# Exploring substitutions in a nanobody against internal head protein

The target is internal head protein, or possibly one domain of it. The site consists mostly of loops, with some strand and helix, and mixes aromatic rings with polar and charged groups.

Target sequence: MYTFDELKAAAQPLLDAMFKARNGGAFENEFFETVFVLEKGRKYHRIVQDTRNKQTGEMFDQRSVAGFLDNDGNILKAAGWKAPAKGIRGNIFNNPENAIDRSGYVRYLR

The binder is a 121-residue nanobody, a single antibody domain whose framework supports the loops CDR1, CDR2 and CDR3.

Starting sequence: EVQLVESGGGLVQAGGSLRLSCAASGFSLSLMFMDWYRQAPGKQRVVVASILKKGQAAYSNSVKGRFTISRDNAKNTVYLQMNSLKPEDTAVYYCAALLDPTGREPARLYWGQGTQVTVSS

Folding the sequences together gives this model.
Amino acid sequence: MYTFDELKAAAQPLLDAMFKARNGGAFENEFFETVFVLEKGRKYHRIVQDTRNKQTGEMFDQRSVAGFLDNDGNILKAAGWKAPAKGIRGNIFNNPENAIDRSGYVRYLR
Amino acid sequence: EVQLVESGGGLVQAGGSLRLSCAASGFSLSLMFMDWYRQAPGKQRVVVASILKKGQAAYSNSVKGRFTISRDNAKNTVYLQMNSLKPEDTAVYYCAALLDPTGREPARLYWGQGTQVTVSS
Repeated sequence: MYTFDELKAAAQPLLDAMFKARNGGAFENEFFETVFVLEKGRKYHRIVQDTRNKQTGEMFDQRSVAGFLDNDGNILKAAGWKAPAKGIRGNIFNNPENAIDRSGYVRYLR
Repeated sequence: EVQLVESGGGLVQAGGSLRLSCAASGFSLSLMFMDWYRQAPGKQRVVVASILKKGQAAYSNSVKGRFTISRDNAKNTVYLQMNSLKPEDTAVYYCAALLDPTGREPARLYWGQGTQVTVSS
């Protein structure tokens, strides 16, 4: 079990992979980009997406949930804003890119 | 099924105005980032305006100050008000929607069929 600060630092490769997938290829937008940040919770920490102006860095507060981490670094899909769906999709310490789909979001099991 | 249908194109004299509409069905526009693109003959499709889910907008330099993107979520429609039209604005205009995958679906990009805008001198 890790502290939030440890999880935040260790999660950066996952967040970077999500960013690259979400903002690249056909999803690239000239003006705006989607950013992913880890927001501290109790049992689960929320991966929150938001929108940023690519030129100015202004954040637009277009918040939605992109996934969750638990205190062991396990990656979970969101069932909604408040709670993860059941089932671990991966772990931030073990090839976290395998837990995300081509658009940069936490994948379904199977 | 998501469908996007553009309308409002036509022939207009330079200096004139047109209002394009993009009607969405199958999903709520409140879940989507919406763009207008245009494609001039022999050129690649380029974005001219984007609007976020909460209504913040951005524009290409070539249209800024002349074009206004807006959304009406109650009518499930996005608009492009085009003022002070120039011959170089002649193009097929497409609306595009990016479904933001906040739940059970991956991100998806949808396109309309396009509407022709022709600006004559």

Numbering runs sequentially along each chain and follows no antibody scheme. Each trial modifies the running best and is compared with it. All structures and changes in binding come from computation, not measurement.

## Trial 1: Ala58→Arg

What happens when CDR2's small Ala58 becomes arginine?

Prediction: The variant ranks far lower. Ala58 rests against the target's Phe31 and Phe32, whereas with arginine the nanobody cannot be placed reliably. The design, as it stands, may struggle to accommodate the long, charged side chain.

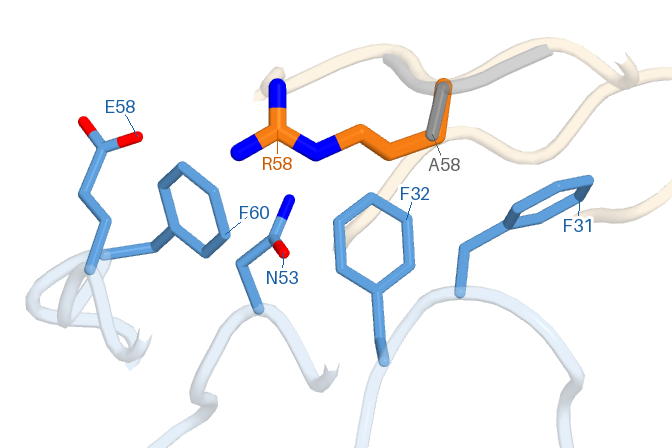
Ala58→Arg, overlaid on the earlier pose near target Phe31, Phe32, Glu58 and Phe60, with the old side chain gray, the new one orange and target residues blue. These views use one predicted model apiece and draw its polar contacts as dashes; the description keeps to bonds found in a majority of the models.

## Trial 2: Asp100→Glu

Does lengthening CDR3's Asp100 to glutamate matter?

Prediction: The rank is essentially unchanged. Either acid hydrogen-bonds to target Gln49, although the backbone of binder Gly103 loses its bond to target Lys77. Aspartate stays.

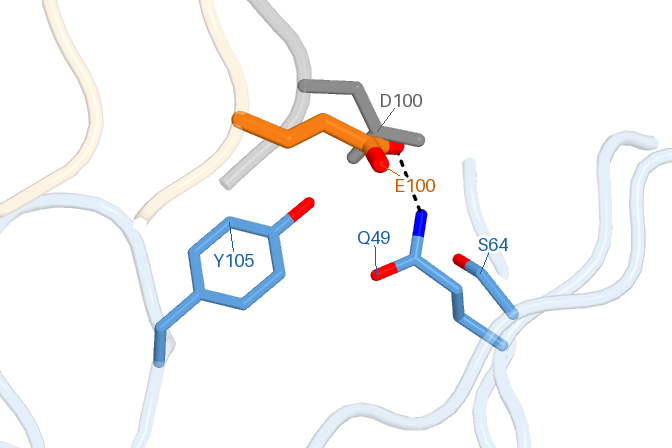
Asp100→Glu beside target Gln49, Ser64 and Tyr105.

## Trial 3: Leu98→Glu

How does glutamate fare in place of Leu98 in CDR3?

Prediction: The effect is negative. Leucine lies against target Phe27, and the variant has no dependable binding geometry. A charged group that prefers water is probably a poor partner for that nonpolar ring.

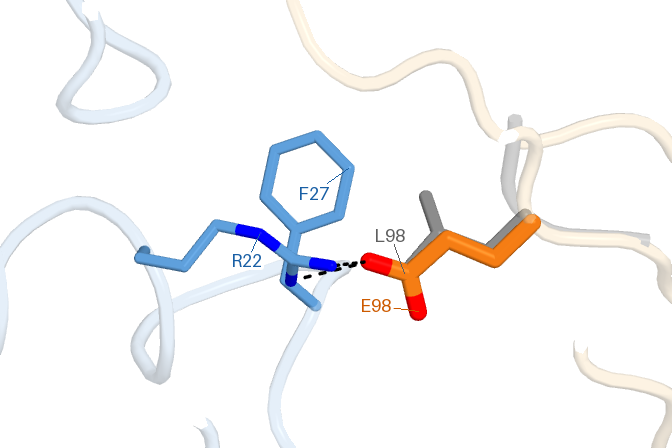
Leu98→Glu near target Arg22 and Phe27.

## Trial 4: Asp100→Lys

What if lysine reverses the charge of binder Asp100?

Prediction: This design ranks lower. Aspartate hydrogen-bonds to target Gln49, but the lysine complex is too uncertain to assign contacts. Since glutamate is tolerated, the position appears to prefer an acid.

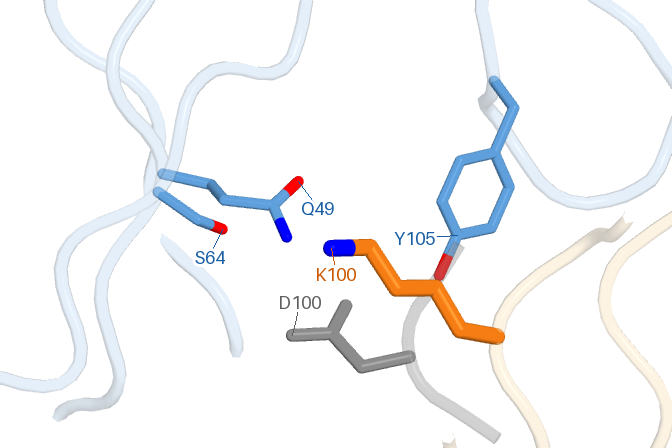
Asp100→Lys with target Gln49, Ser64 and Tyr105.

## Trial 5: Arg104→Asp

What does the opposite reversal, Arg104→Asp in CDR3, do?

Prediction: The effect is neutral, and arginine is retained. Arg104 leans on target Tyr108 and bonds to it through the binder's backbone. Aspartate keeps the packing without the hydrogen bond, suggesting that neither this bond nor the positive charge is essential.

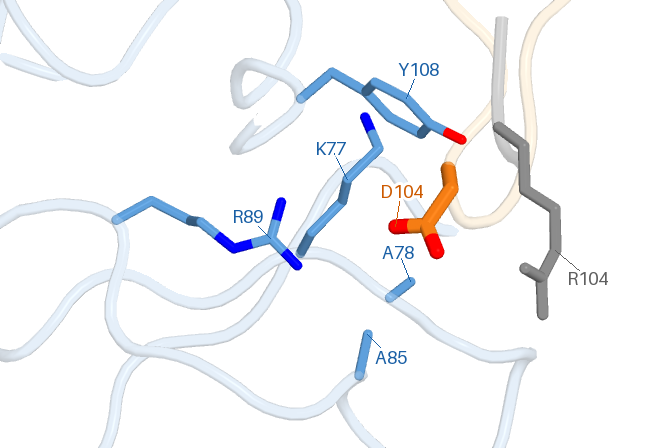
Arg104→Asp near target Lys77, Arg89 and Tyr108.

## Trial 6: Thr102→Ser

Does trimming CDR3's Thr102 to serine make a difference?

Prediction: The variant ranks higher and becomes the running best. Threonine only grazes target Val65, while serine hydrogen-bonds to target Ser64. Binder Asp100 gains a salt bridge to target Arg22 and packing against target Tyr105, and binder Pro106 meets target Asp101.

In exchange, binder Lys54 loses its bond to the backbone of target Asp61, and binder Pro101 leaves target Tyr105. Removing a methyl group while keeping the hydroxyl may let the loop settle more favorably.

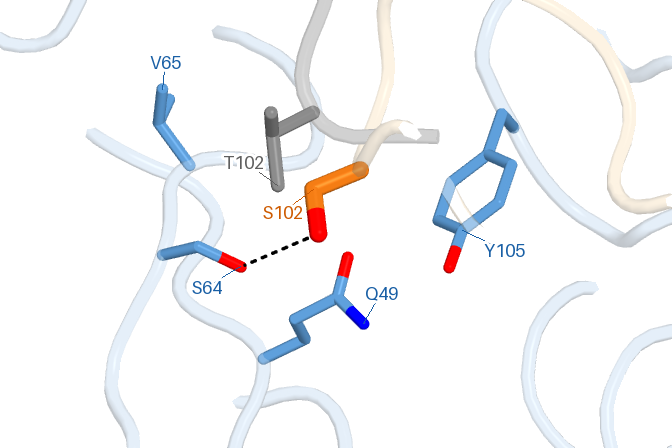
Thr102→Ser among target Gln49, Ser64, Val65 and Tyr105.

## Trial 7: Asp35→Phe, Leu98→Tyr, Gly103→Trp and Arg108→Glu

What comes of combining Asp35→Phe in CDR1 with Leu98→Tyr, Gly103→Trp and Arg108→Glu in CDR3?

Prediction: The effect is strongly negative. In the running best, Asp35 hydrogen-bonds to target Asn29, Leu98 contacts target Phe27, and the Gly103 backbone bonds to target Lys77, while Arg108 is peripheral. No trustworthy arrangement emerges for the variant. The added rings may crowd the interface, but no single substitution can be blamed.

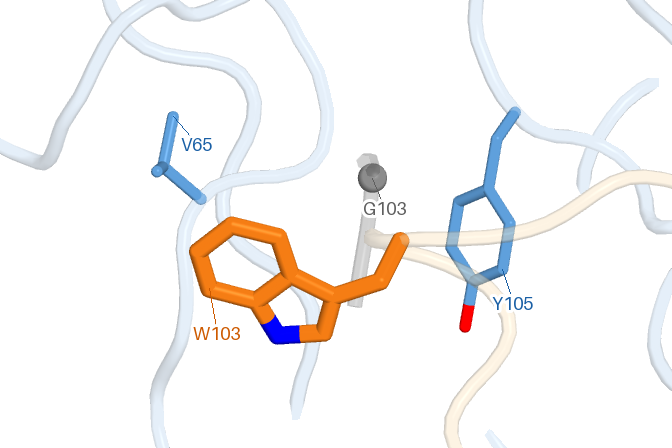
Gly103→Trp, overlaid on the earlier pose near target Val65 and Tyr105.

## Trial 8: Pro101→Asp

How does CDR3 respond when Pro101 becomes aspartate?

Prediction: The design ranks higher, so aspartate is carried forward. Neither residue holds a lasting contact with the target here, so contacts do not explain the gain. Releasing proline's constraint on the backbone is one possibility.

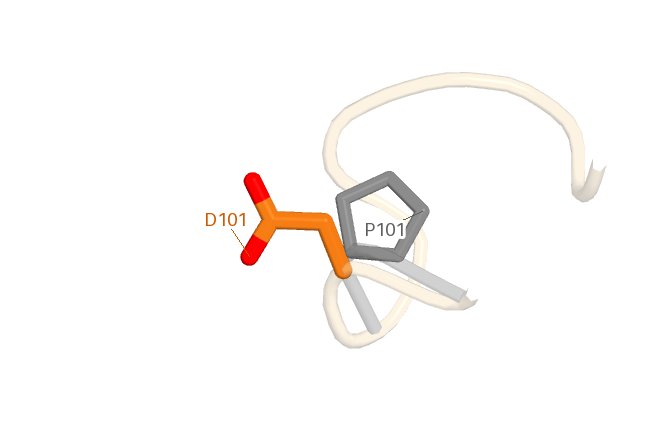
Pro101→Asp, with no target residue close enough to draw.

## Trial 9: Phe33→Arg

What if arginine replaces CDR1's Phe33?

Prediction: The rank holds about level, leaving the running best as it is. Phenylalanine brushes target Arg22 and Thr51, whereas arginine settles against target Asn29. That gain may be offset as binder Val47 loses contact with target Glu30 and binder Ser102 loses its bond to target Ser64.

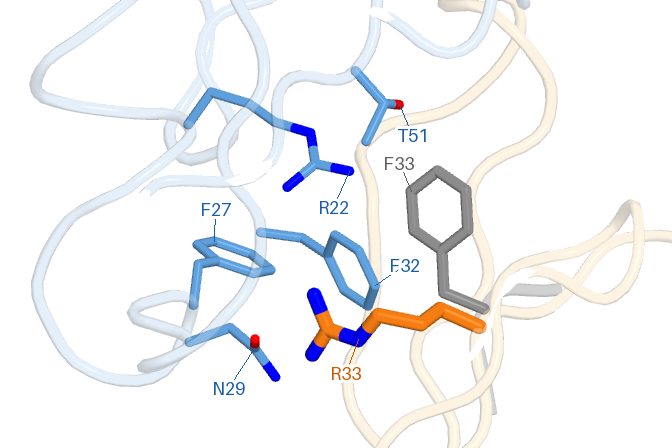
Phe33→Arg near target Arg22, Asn29 and Thr51.

## Trial 10: Leu109→Met

Does exchanging CDR3's Leu109 for methionine change anything?

Prediction: There is no clear effect, and leucine stays. Both side chains cover target Ala26 and Phe27, a patch that seems to accept either nonpolar shape.

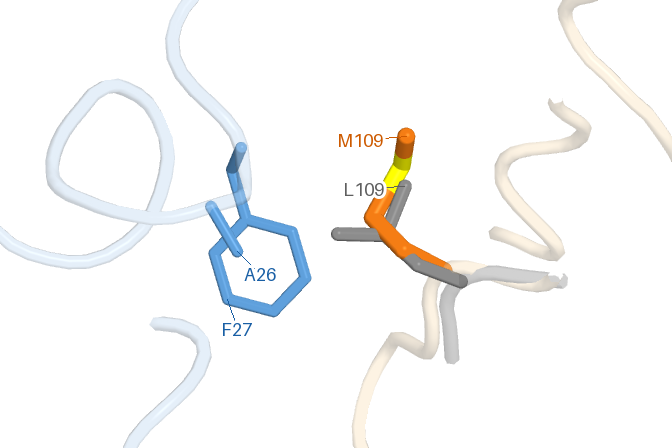
Leu109→Met beside target Ala26 and Phe27.

## Trial 11: Gln56→Thr, Ala58→Phe, Ser102→Ile and Arg104→Asp

How do Gln56→Thr and Ala58→Phe in CDR2 combine with Ser102→Ile and Arg104→Asp in CDR3?

Prediction: The combination ranks far lower. Beforehand, Gln56 contacts target Phe60 and Gln62, Ala58 meets target Phe31 and Phe32, Ser102 bonds to target Ser64, and the Arg104 backbone bonds to target Tyr108. Afterward, the binder's placement is uncertain. Arg104→Asp was tolerated alone earlier, so suspicion falls on the other changes or their interplay, including the loss of serine's hydroxyl.

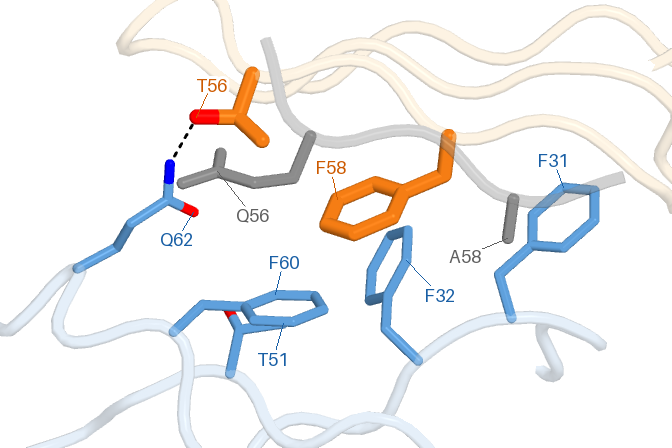
Ala58→Phe and Gln56→Thr near target Phe31, Phe32, Phe60 and Gln62.

## Trial 12: Phe33→Arg, Asp100→Glu, Gly103→Leu and Leu109→Met

How does Phe33→Arg in CDR1 combine with Asp100→Glu, Gly103→Leu and Leu109→Met in CDR3?

Prediction: The effect is positive, and all four enter the running best. Where the Gly103 backbone bonded to target Lys77, leucine lies across target Ala78, Ala79 and Gly80. Glu100 keeps the salt bridge to target Arg22 and trades contact with target Tyr105 for hydrogen bonds to target Thr34 and Gln49. Arg33 reaches target Asn29, while Met109 retains target Phe27 but not Ala26.

Binder Ser102 also switches partners, from target Ser64 to Val65, Lys77 and Tyr105, and binder Gln56 loses its bond to target Gln62. Leucine's nonpolar packing is a tempting explanation, since the other substitutions were individually neutral in earlier designs. Without a variant isolating it, however, the credit belongs to the group.

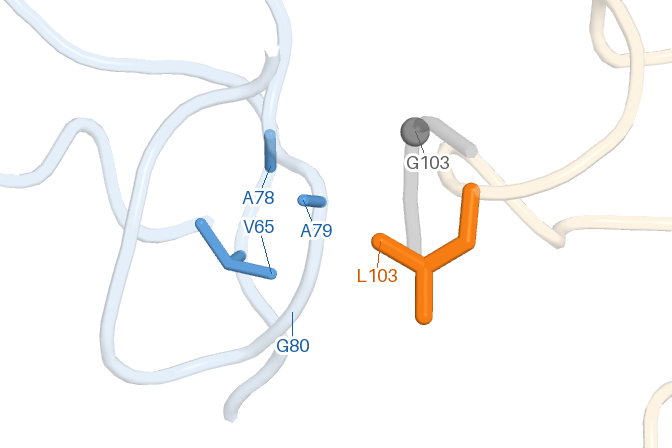
Gly103→Leu near target Ala78, Ala79 and Gly80, with the old binder overlaid on the new pose.

## Trial 13: Arg33→Leu, Ser50→Leu, Asp101→Leu and Arg108→Lys

What follows from Arg33→Leu in CDR1, Ser50→Leu in CDR2, and Asp101→Leu and Arg108→Lys in CDR3?

Prediction: The variant ranks much lower. In the running best, Arg33 rests against target Asn29, and Ser50 hydrogen-bonds to it while touching target Phe31 and Phe32. Binder Asp101 and Arg108 only skim the surface. The altered complex cannot be modelled with confidence. Losing polar partners around Asn29 is a plausible cause, though the substitutions cannot be separated.

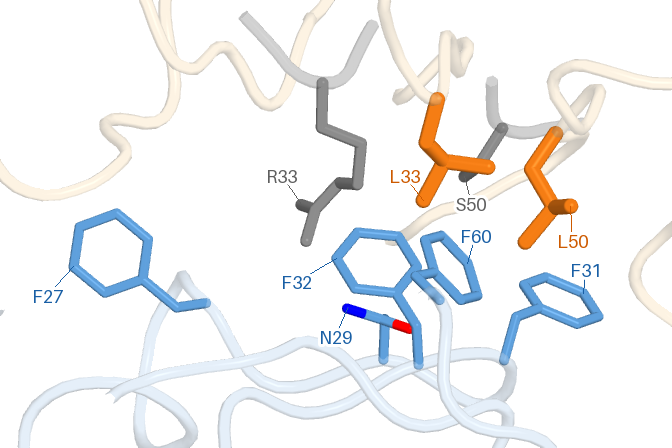
Ser50→Leu and Arg33→Leu near target Asn29, Phe31 and Phe32.

## Trial 14: Leu52→Trp

What does tryptophan do in place of CDR2's Leu52?

Prediction: The design ranks lower. Leucine nestles among target Phe32, Thr51, Phe60 and Gln62. Tryptophan keeps those neighbors and hydrogen-bonds to Gln62.

Elsewhere, binder Arg33 and Glu100 gain contacts with target Phe32 and Tyr105, respectively, but binder Lys54 loses its bond to the target's Asp61 backbone and binder Leu103 leaves target Ala79. The large ring may shift the overall fit, costing more than the new contacts return.

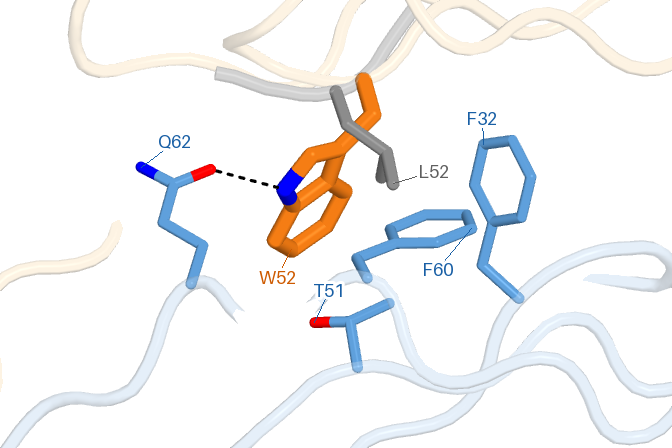
Leu52→Trp among target Phe32, Thr51, Phe60 and Gln62.

## Trial 15: Gln56→Met

Does it matter if CDR2's polar Gln56 becomes methionine?

Prediction: The rank is about the same, so glutamine remains. Either residue lies against target Phe60, suggesting that the amide is dispensable here. New packing between binder Lys53 and target Gln62 brings no evident benefit.

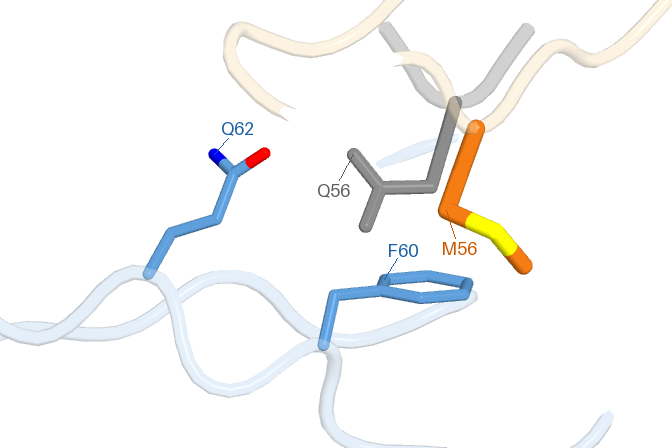
Gln56→Met beside target Phe60 and Gln62.

## Trial 16: Tyr59→Phe

What if CDR2's Tyr59 sheds its hydroxyl to become phenylalanine?

Prediction: The effect is neutral, and tyrosine is kept. Both rings make only glancing contact with target Phe31, so the hydroxyl probably contributes little.

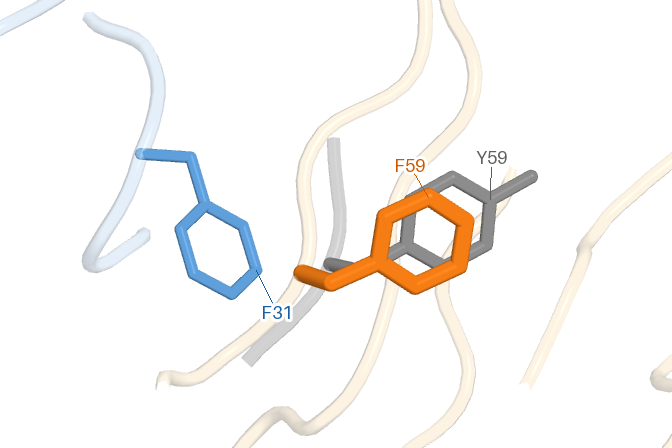
Tyr59→Phe near target Phe31.

## Trial 17: Ala58→Arg

How does Ala58→Arg in CDR2 fare in the current running best?

Prediction: This time it ranks higher and is carried forward. Arginine preserves alanine's contacts with target Phe31 and Phe32, extends to target Phe60, and forms a salt bridge with target Glu58. Its long stem and charged tip appear to suit an aromatic patch bordered by an acid. Binder Ala107 also gains contact with target Arg22, while hydrogen bonds from binder Glu100 to target Gln49 and from the binder's Glu105 backbone to target Tyr108 disappear.

The same substitution ranked far lower in trial 1. The intervening changes all lie in CDR1 and CDR3, and they may steady the complex enough for arginine to find these partners.

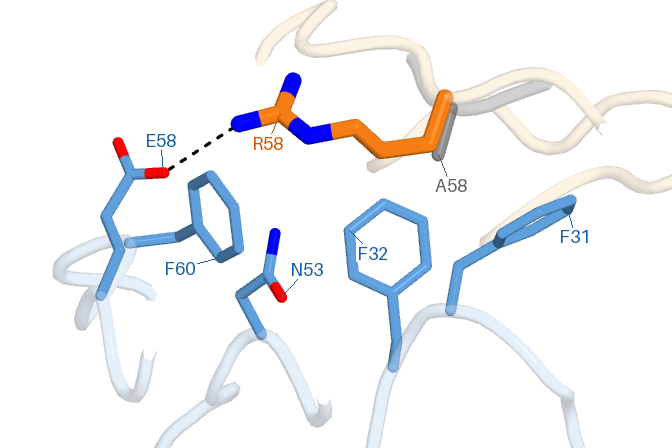
Ala58→Arg among target Phe31, Phe32, Glu58 and Phe60.

## Trial 18: Arg104→Gly

What happens when CDR3's Arg104 is reduced to glycine?

Prediction: The effect is large and negative. The backbone hydrogen bond at this position moves from target Tyr108 to target Lys77. Aspartate gave up the same bond and the positive charge without penalty in an earlier design, so a likelier cause is that glycine makes the loop too flexible.

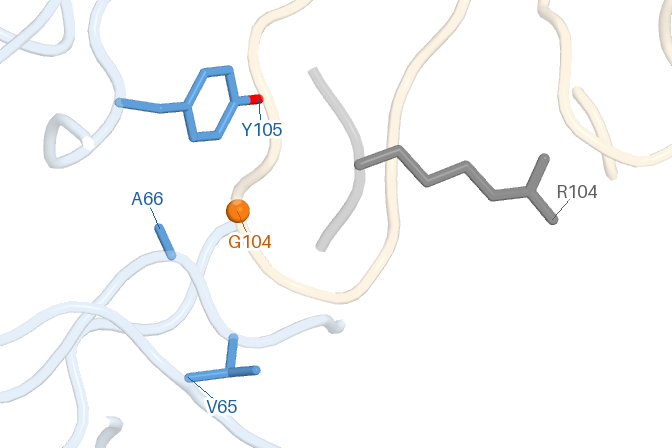
Arg104→Gly near target Val65, Ala66 and Tyr105, with the old binder overlaid on the new pose.

## The resulting design

The overall best comes from trial 17 and ranks far higher than the start, with a confidently predicted interface. It carries Phe33→Arg, Ala58→Arg, Asp100→Glu, Pro101→Asp, Thr102→Ser, Gly103→Leu and Leu109→Met.

Final sequence: EVQLVESGGGLVQAGGSLRLSCAASGFSLSLMRMDWYRQAPGKQRVVVASILKKGQARYSNSVKGRFTISRDNAKNTVYLQMNSLKPEDTAVYYCAALLEDSLREPARMYWGQGTQVTVSS

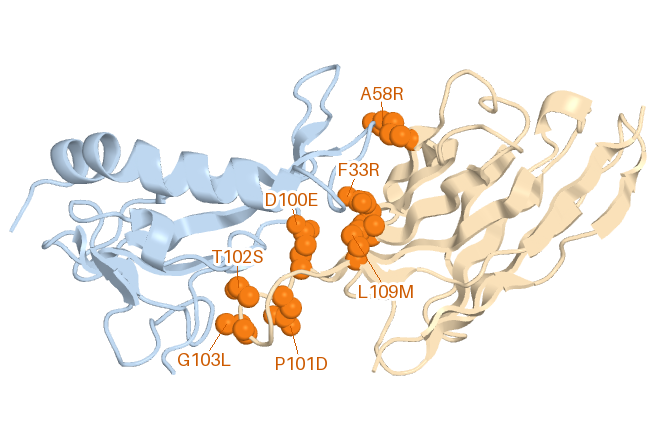
The whole final complex, with the target pale blue, the binder pale orange and side chains that differ from the start as orange spheres.

## What this target wants from a binder

The predictions favor an interface carried mainly by CDR2 and CDR3. CDR2 covers the target's Phe31, Phe32 and Phe60 with a small polar residue at 50, leucine at 52 and arginine at 58. That arginine also reaches target Glu58, but is favored only once the other loops have changed.

In CDR3, the predictions favor nonpolar side chains at 98 and 109 against target Phe27, an acid at 100 facing target Arg22, aspartate over proline at 101, and serine over threonine at 102. Leucine at 103, against target Ala78 to Gly80, is supported as part of a combination, as is CDR1's Arg33 against target Asn29. Binder positions 56, 59 and 109 tolerate replacements of similar size.

The same predictions argue against tryptophan at binder position 52, glutamate at 98, lysine at 100 and glycine at 104. They also disfavor the tested combinations that put bulky nonpolar groups in place of the binder's hydrogen-bonding Asp35, Ser50 or Ser102. Each preference comes from a particular design, so a substitution can be worth revisiting after the rest of the binder has changed.